Interviewer: What surface does this nanobody cover on its target, a bacterial DUF1851 domain-containing protein?

Target: MSGSTTLLIEIGQSWGWTGIAPVQVVKENPFGNLLAQDTNGKYWRLCPEEVSCEIIAESKLELDLLFEDRSFLDDWYMTPLVSLAEDLCGPLPKNRKYHPRVPVVLCGDYGGSNLVTVDQIDQLRFSGDIGRQIKDLPDGSEIELKVVE

Starting nanobody: QVQLVESGGGSVQAGGSLRLSCVASGDTSSIKTVGWFRQAPGKEREGVAALLTRNRVTYYADSVKGRFTVSLDNAKNTVYLQMNSLKPEDTALYYCAARLPRALGAPVEGYGNYWGQGTQVTVSA

Here is the predicted structure of the unmutated complex.
């Protein structure tokens, strides 16, 4: 309950530049992907490793149909990558997520020393900052990355 | 699916320059990010540079900032890595990588990237 409120606040603070106005987080995956309902009843997928935050369903019915689709379920649960992450980093501690230090949107790996665990709130902050830089910087700019050690 | 083929590797003396090329084929219009990795003997593969195709924003590892430049020629579907002021520690097998939107599938074997076969760069003192 209070953890969910903290999460909603951080989504708004770190990712609000995308237009997401979340009222409920309805699902999470081990890489910190969030499925969130907005104030208009639409559903967003926030993906820290791809630095994306987009509407994926316009209604609960549409969302339910997505969760009956095998291809969508495979993409959401990321089972082979979760298995790899567990082998490399061990099981997830509470409030932590698997995290590519260099985001995969910047050609970071899901494996090796690039894969760590990070506090979930910190992950939202790091990834949201990268996304804001990509959006706000002039075309052709060099991005600055704070790599989590 | 995307296929990547690197070329332009070779041997140079320290202080020299090389330009690597990576030709992409297949579903190239869907490529979201292109990048370069390297792996020296006995070391882990590391990211060197990346370029987002939509707005040409770039990222460089600290070890190569100011010396390496990544670029993209859309007309040729070719990614370049200009490597200047080369050092012996730049010796490695260099790989081109490409990332597509998640909806088109992420290959688990490549840890979410499509990979080329690599091109060797050797920098002698």

Designer: Mostly loops. The target's V102 to S113 stretch offers hydrophobic side chains and exposed backbone. It is flanked by the segment from I134 to L145 and by an acidic patch of E49, E50 and D75. Numbering is sequential along each chain, not an antibody scheme. All structures and outcomes here are computed, and none is measured.

Interviewer: What does R56S do to the interaction?

Designer: It is predicted to tighten it, so this candidate becomes the running best. Arginine and serine at this CDR2 position both only graze the target's G140 and S141, and binder F37 loses contact with target G108. The contacts don't explain the gain.

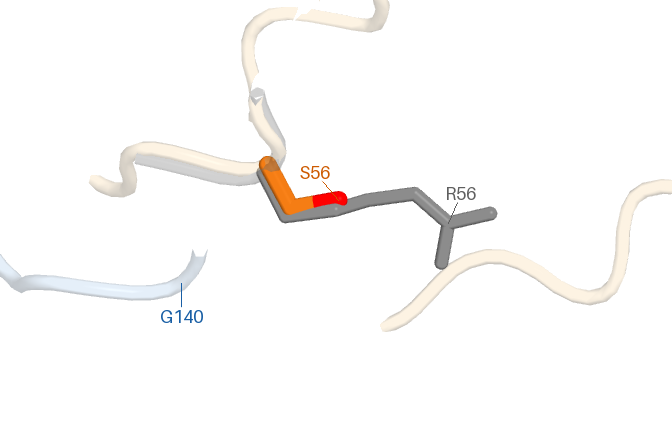
R56S beside target G140, with the old side chain gray, the new one orange and target residues blue. Only one of the repeated predictions is pictured each time, with dashes for its possible hydrogen bonds; a bond that most other predictions lack is treated as absent in the text.

Interviewer: With S56 carried forward, what is the verdict on A50Q/Y59M?

Designer: Strongly detrimental in the prediction. In CDR2, glutamine 50 keeps alanine's contact with target L106 but loses C107. Methionine 59 still meets target I143 and L145, but not V102 and L106 as tyrosine does. Thinner hydrophobic packing may be the cause, though neither mutation can be singled out.

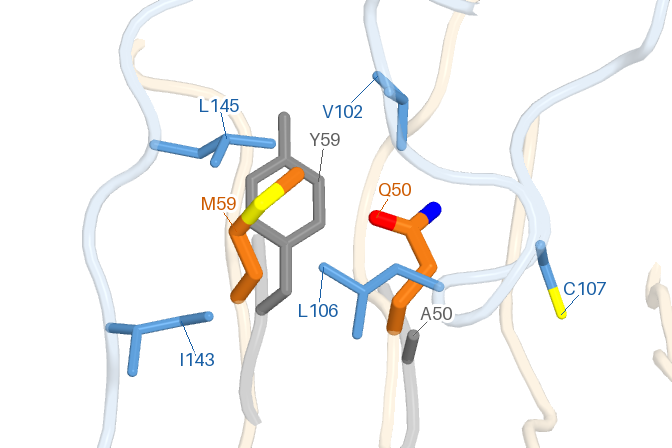
A50Q and Y59M with target V102, L106, C107, I143 and L145.

Interviewer: Does L52F give the target a stronger partner than the running best?

Designer: No, a roughly equivalent one by prediction, so leucine stays. This CDR2 leucine rests against target L106 and I134, and phenylalanine keeps that packing and adds V105. The site seems to accept a larger hydrophobic group without rewarding it.

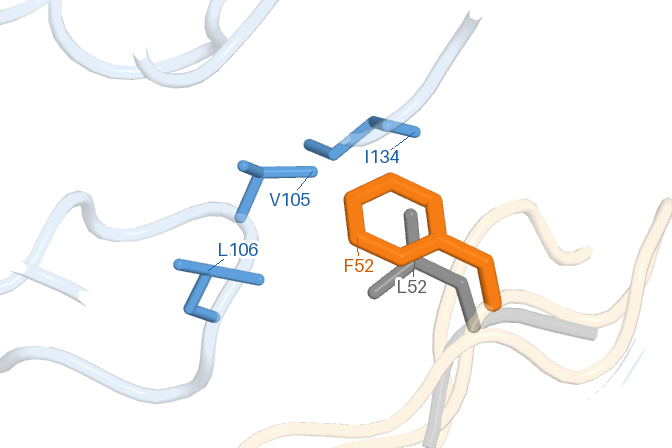
L52F with target V105, L106 and I134.

Interviewer: How would you classify S56G/V108P?

Designer: As affinity-reducing in the model. Binder position 56 skims target G140 and S141 either way, and position 108 in CDR3 holds no stable contact before or after. Glycine frees a backbone and proline restricts it, so loop shape could matter, but the contacts offer no explanation.

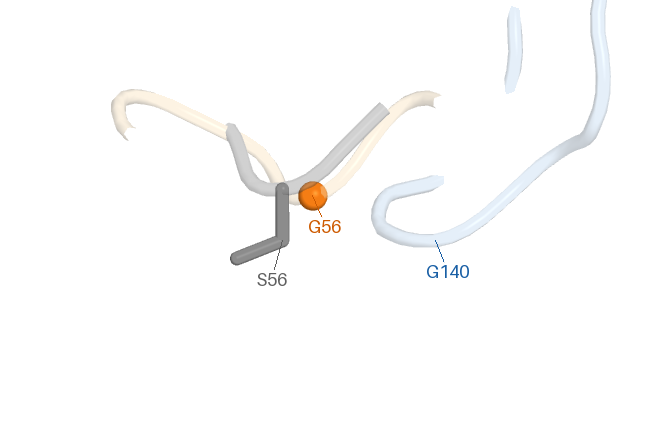
S56G beside target G140.

Interviewer: Briefly, how does A50M change binding?

Designer: It erodes predicted binding. Methionine lies against target L106 and C107 just as alanine does, and binder N113 even gains contact with C107. Since glutamine here also belongs to a weaker candidate, I infer that there is little room for a long side chain.

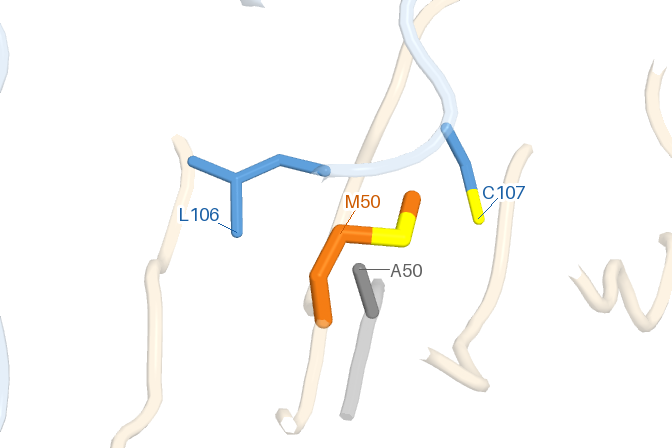
A50M with target L106 and C107.

Interviewer: Should I prioritize L52G?

Designer: No, predicted binding falls sharply. Glycine gives up leucine's packing on target L106 and I134, and binder Y59 loses target I143. New hydrogen bonds from binder N113 don't compensate. With phenylalanine tolerated, position 52 appears to need hydrophobic bulk.

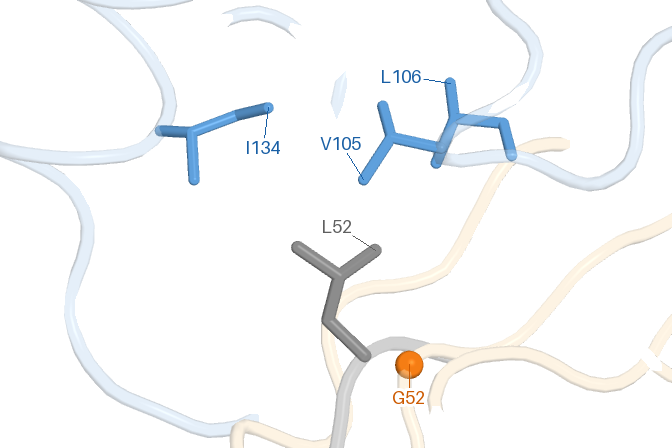
L52G with target V105, L106 and I134.

Interviewer: What does Y59P do to the interaction?

Designer: It loosens it greatly in the model. Proline still touches target L106, I143 and L145 but loses V102. Binder Y60 gains backbone hydrogen bonds to target I143 and L145, while binder A50 loses L106 and binder D62 comes near the like-charged target E144. Methionine also misses V102, which suggests that tyrosine's ring is valuable for spanning this hydrophobic patch.

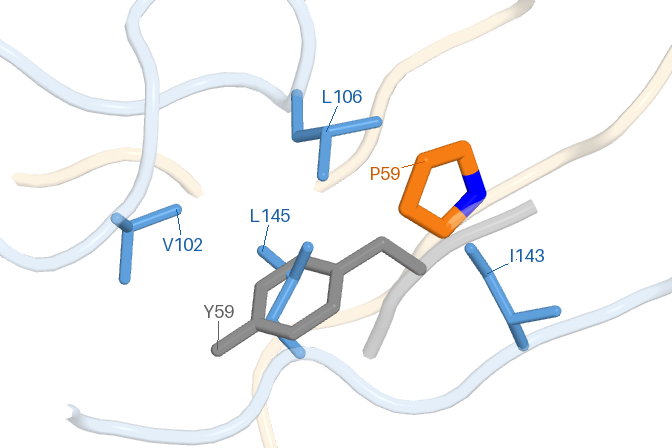
Y59P with target V102, L106, I143 and L145.

Interviewer: And the verdict on R99K?

Designer: Detrimental, as computed. This CDR3 arginine hydrogen-bonds to the backbone of target V104 and G108. Lysine keeps the packing on V104 and forms a salt bridge with target E50, but those hydrogen bonds disappear. Arginine's broad guanidinium group probably matters more than the charge alone.

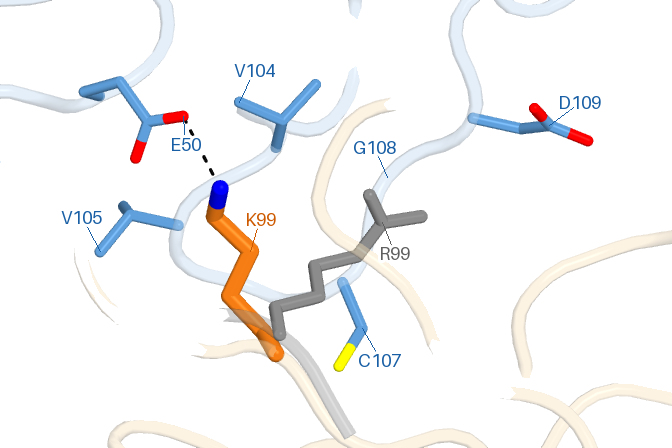
R99K with target E50, V104 and G108 and their neighbors.

Interviewer: Does R54Y/R99N make a stronger partner?

Designer: No, the prediction is a far weaker one. In the running best, R54 in CDR2 only brushes target I134, while R99 grips the target's backbone. This candidate can't be placed reliably on the target, so its contacts are unknown. Losing R99 is a plausible cause given the lysine result, but R54Y may contribute.

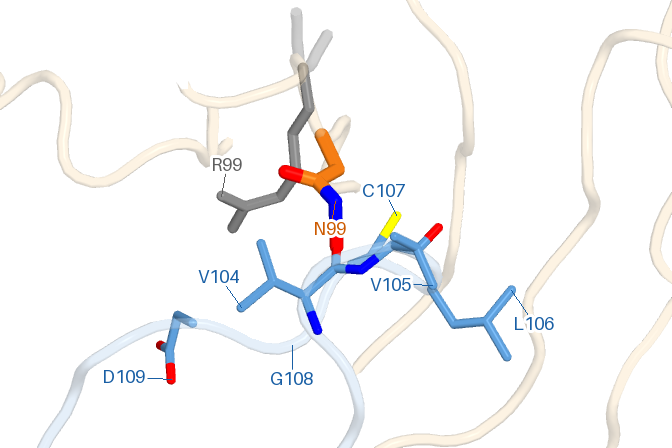
R99N with the target stretch from V104 to D109.

Interviewer: How do you classify L100H?

Designer: Affinity-reducing, by prediction. Neither leucine nor histidine at this CDR3 position keeps a lasting contact with the target, so the interface doesn't account for it. Leucine might help hold the loop's shape.

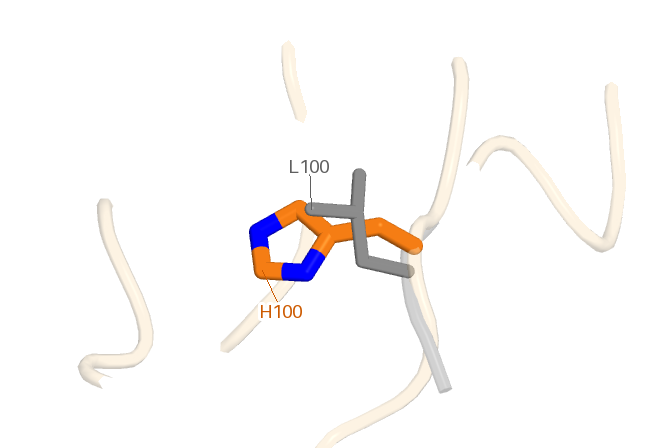
L100H, with no target residue near enough to be drawn.

Interviewer: How does G105L change binding?

Designer: It erodes binding in the model. This CDR3 glycine has no regular target contact, and leucine merely grazes target S71. Glycine can adopt backbone angles that leucine finds costly, so the loop may pay for bulk that adds almost no packing.

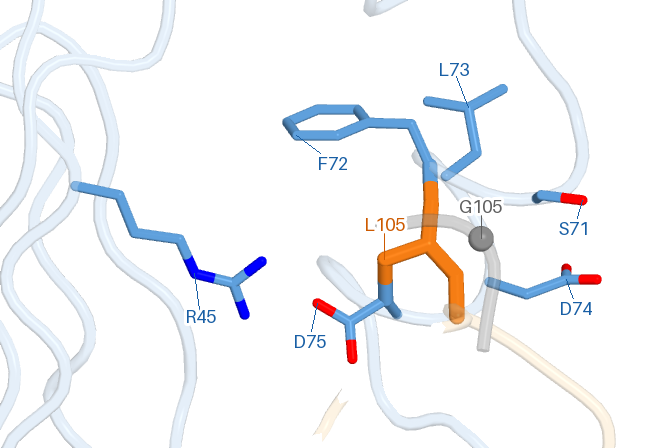
G105L near target R45 and S71 to D75, with the old binder laid onto the new pose.

Interviewer: Is K32G/R102K one to prioritize?

Designer: No, binding is expected to fall. Glycine 32 in CDR1 loses lysine's packing on target V105. In CDR3, lysine 102 keeps the salt bridges with target E49 and D75 and stays near the like-charged target R45. However, it trades arginine's packing on target D75 and M78 for E50, and drops the hydrogen bond to target Y110. Either mutation could be responsible.

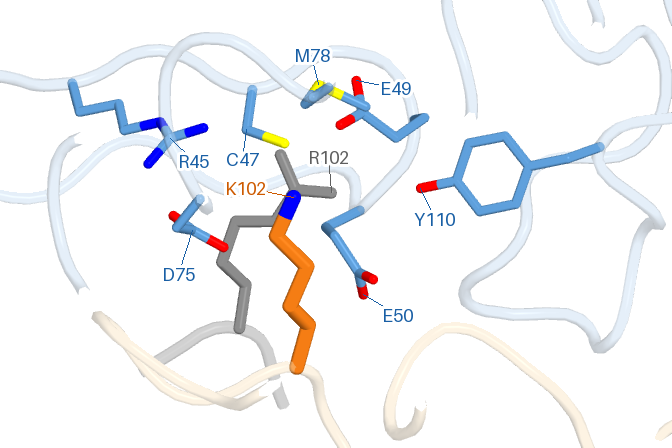
R102K with target R45, E49, E50, D75, M78 and Y110.

Interviewer: What does T33V do to the interaction?

Designer: It is predicted to loosen it. This CDR1 threonine packs against target V105 and hydrogen-bonds to its backbone. Valine has a similar shape and extends the packing to target L106 and C107, but it has no hydroxyl. The hydrogen bond seems worth more than the added hydrophobic contact.

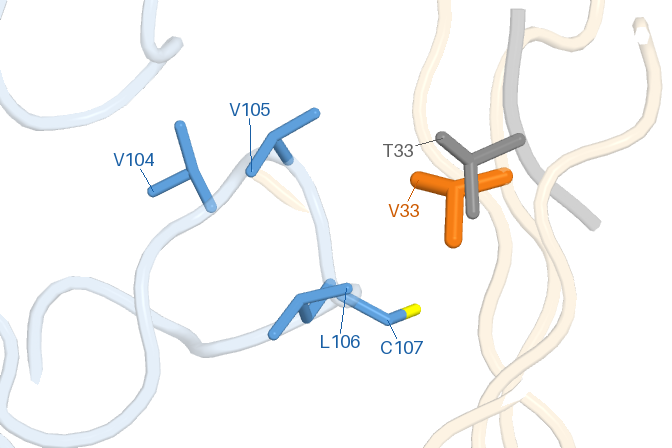
T33V with target V104, V105, L106 and C107.

Interviewer: Your verdict on K32E/S56G?

Designer: About neutral in the prediction, so the running best stands. Glutamate 32 only brushes target V105, where lysine packs, and glycine 56 stays at the fringe by target G140 and S141. Even a charge reversal passes, which suggests that both positions are permissive, unless the mutations offset each other.

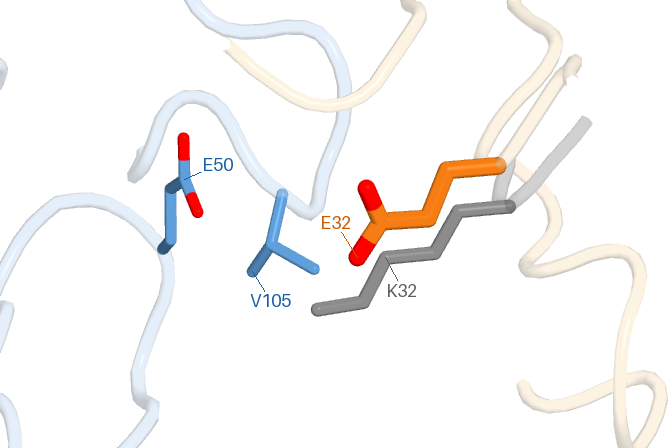
K32E with target E50 and V105.

Interviewer: Does T33S/V57I give the target a stronger partner?

Designer: Yes, a stronger one by prediction, and it becomes the running best. Serine 33 gives up packing on target V105 but keeps the hydrogen bond to its backbone. In CDR2, isoleucine 57 retains valine's contact with target I143 and also reaches S141. Binder R102 gains a backbone hydrogen bond to target E50, and binder N113 bonds to target C107 and D109. Keeping the hydroxyl while extending the packing may be what helps, but the credit belongs to the pair.

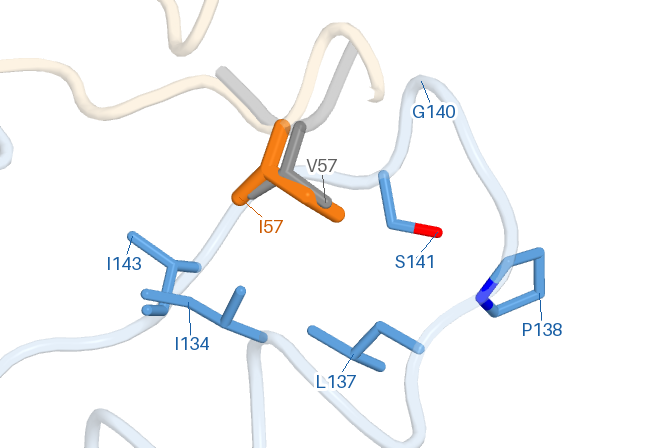
V57I with target S141 and I143 and nearby I134, L137, P138 and G140.

Interviewer: On top of that, how do you classify S33E/S56G?

Designer: As strongly affinity-reducing in the model. Glutamate 33 presses against target V105 without serine's backbone hydrogen bond, while position 56 remains marginal. Binder R99 gains a salt bridge with target E50 but loses its bond to G108, and binder R102 and Y111 lose backbone bonds too. S56G also appears in a neutral candidate, so I suspect the glutamate, which can't donate a hydrogen bond when charged, though it isn't tested alone.

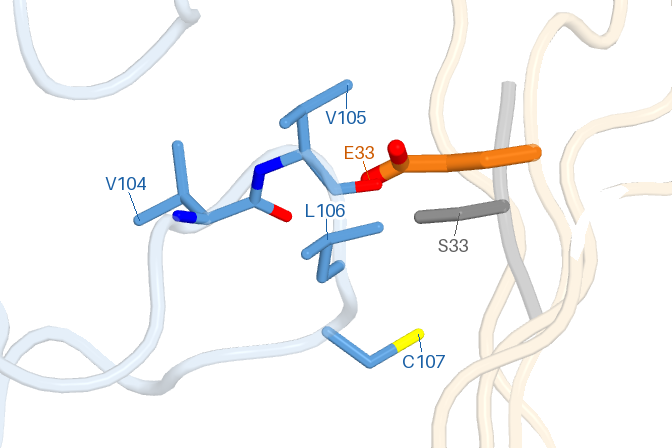
S33E with target V104, V105, L106 and C107.

Interviewer: Which design comes out best overall?

Designer: The one carrying T33S/R56S/V57I. It is predicted to bind far better than the starting nanobody, and its interface is modelled with confidence.

Final nanobody: QVQLVESGGGSVQAGGSLRLSCVASGDTSSIKSVGWFRQAPGKEREGVAALLTRNSITYYADSVKGRFTVSLDNAKNTVYLQMNSLKPEDTALYYCAARLPRALGAPVEGYGNYWGQGTQVTVSA

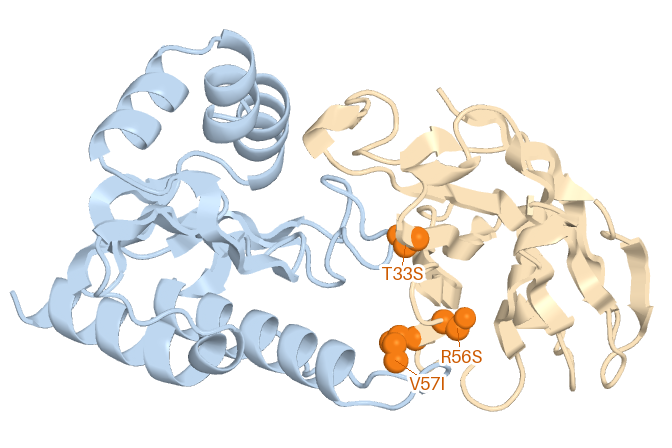
The final complex, with the target pale blue, the binder pale orange and the side chains that differ from the start as orange spheres.

Interviewer: So what does this target want from a binder?

Designer: The predictions favor hydrophobic packing from CDR2, together with hydrogen bonds to the target's exposed backbone. On the binder, that means a small alanine at 50 against target L106, leucine or phenylalanine at 52 against L106 and I134, and tyrosine at 59 across V102, L106, I143 and L145. They favor a small hydroxyl side chain at 33 for the backbone of target V105, with serine there and isoleucine at 57 as the best pairing. Serine is preferred to arginine at 56.

In CDR3, they favor arginine at 99 for the target's backbone around G108. The best design also keeps R102 at the acidic patch, and the backbone pairing of binder T58 with target S141 and I143, though neither is tested alone.

The predictions argue against a long side chain at 50, glycine at 52, proline at 59, lysine at 99 and losing the hydroxyl at 33. They also favor keeping binder L100 and G105, since residues with little target contact can still matter.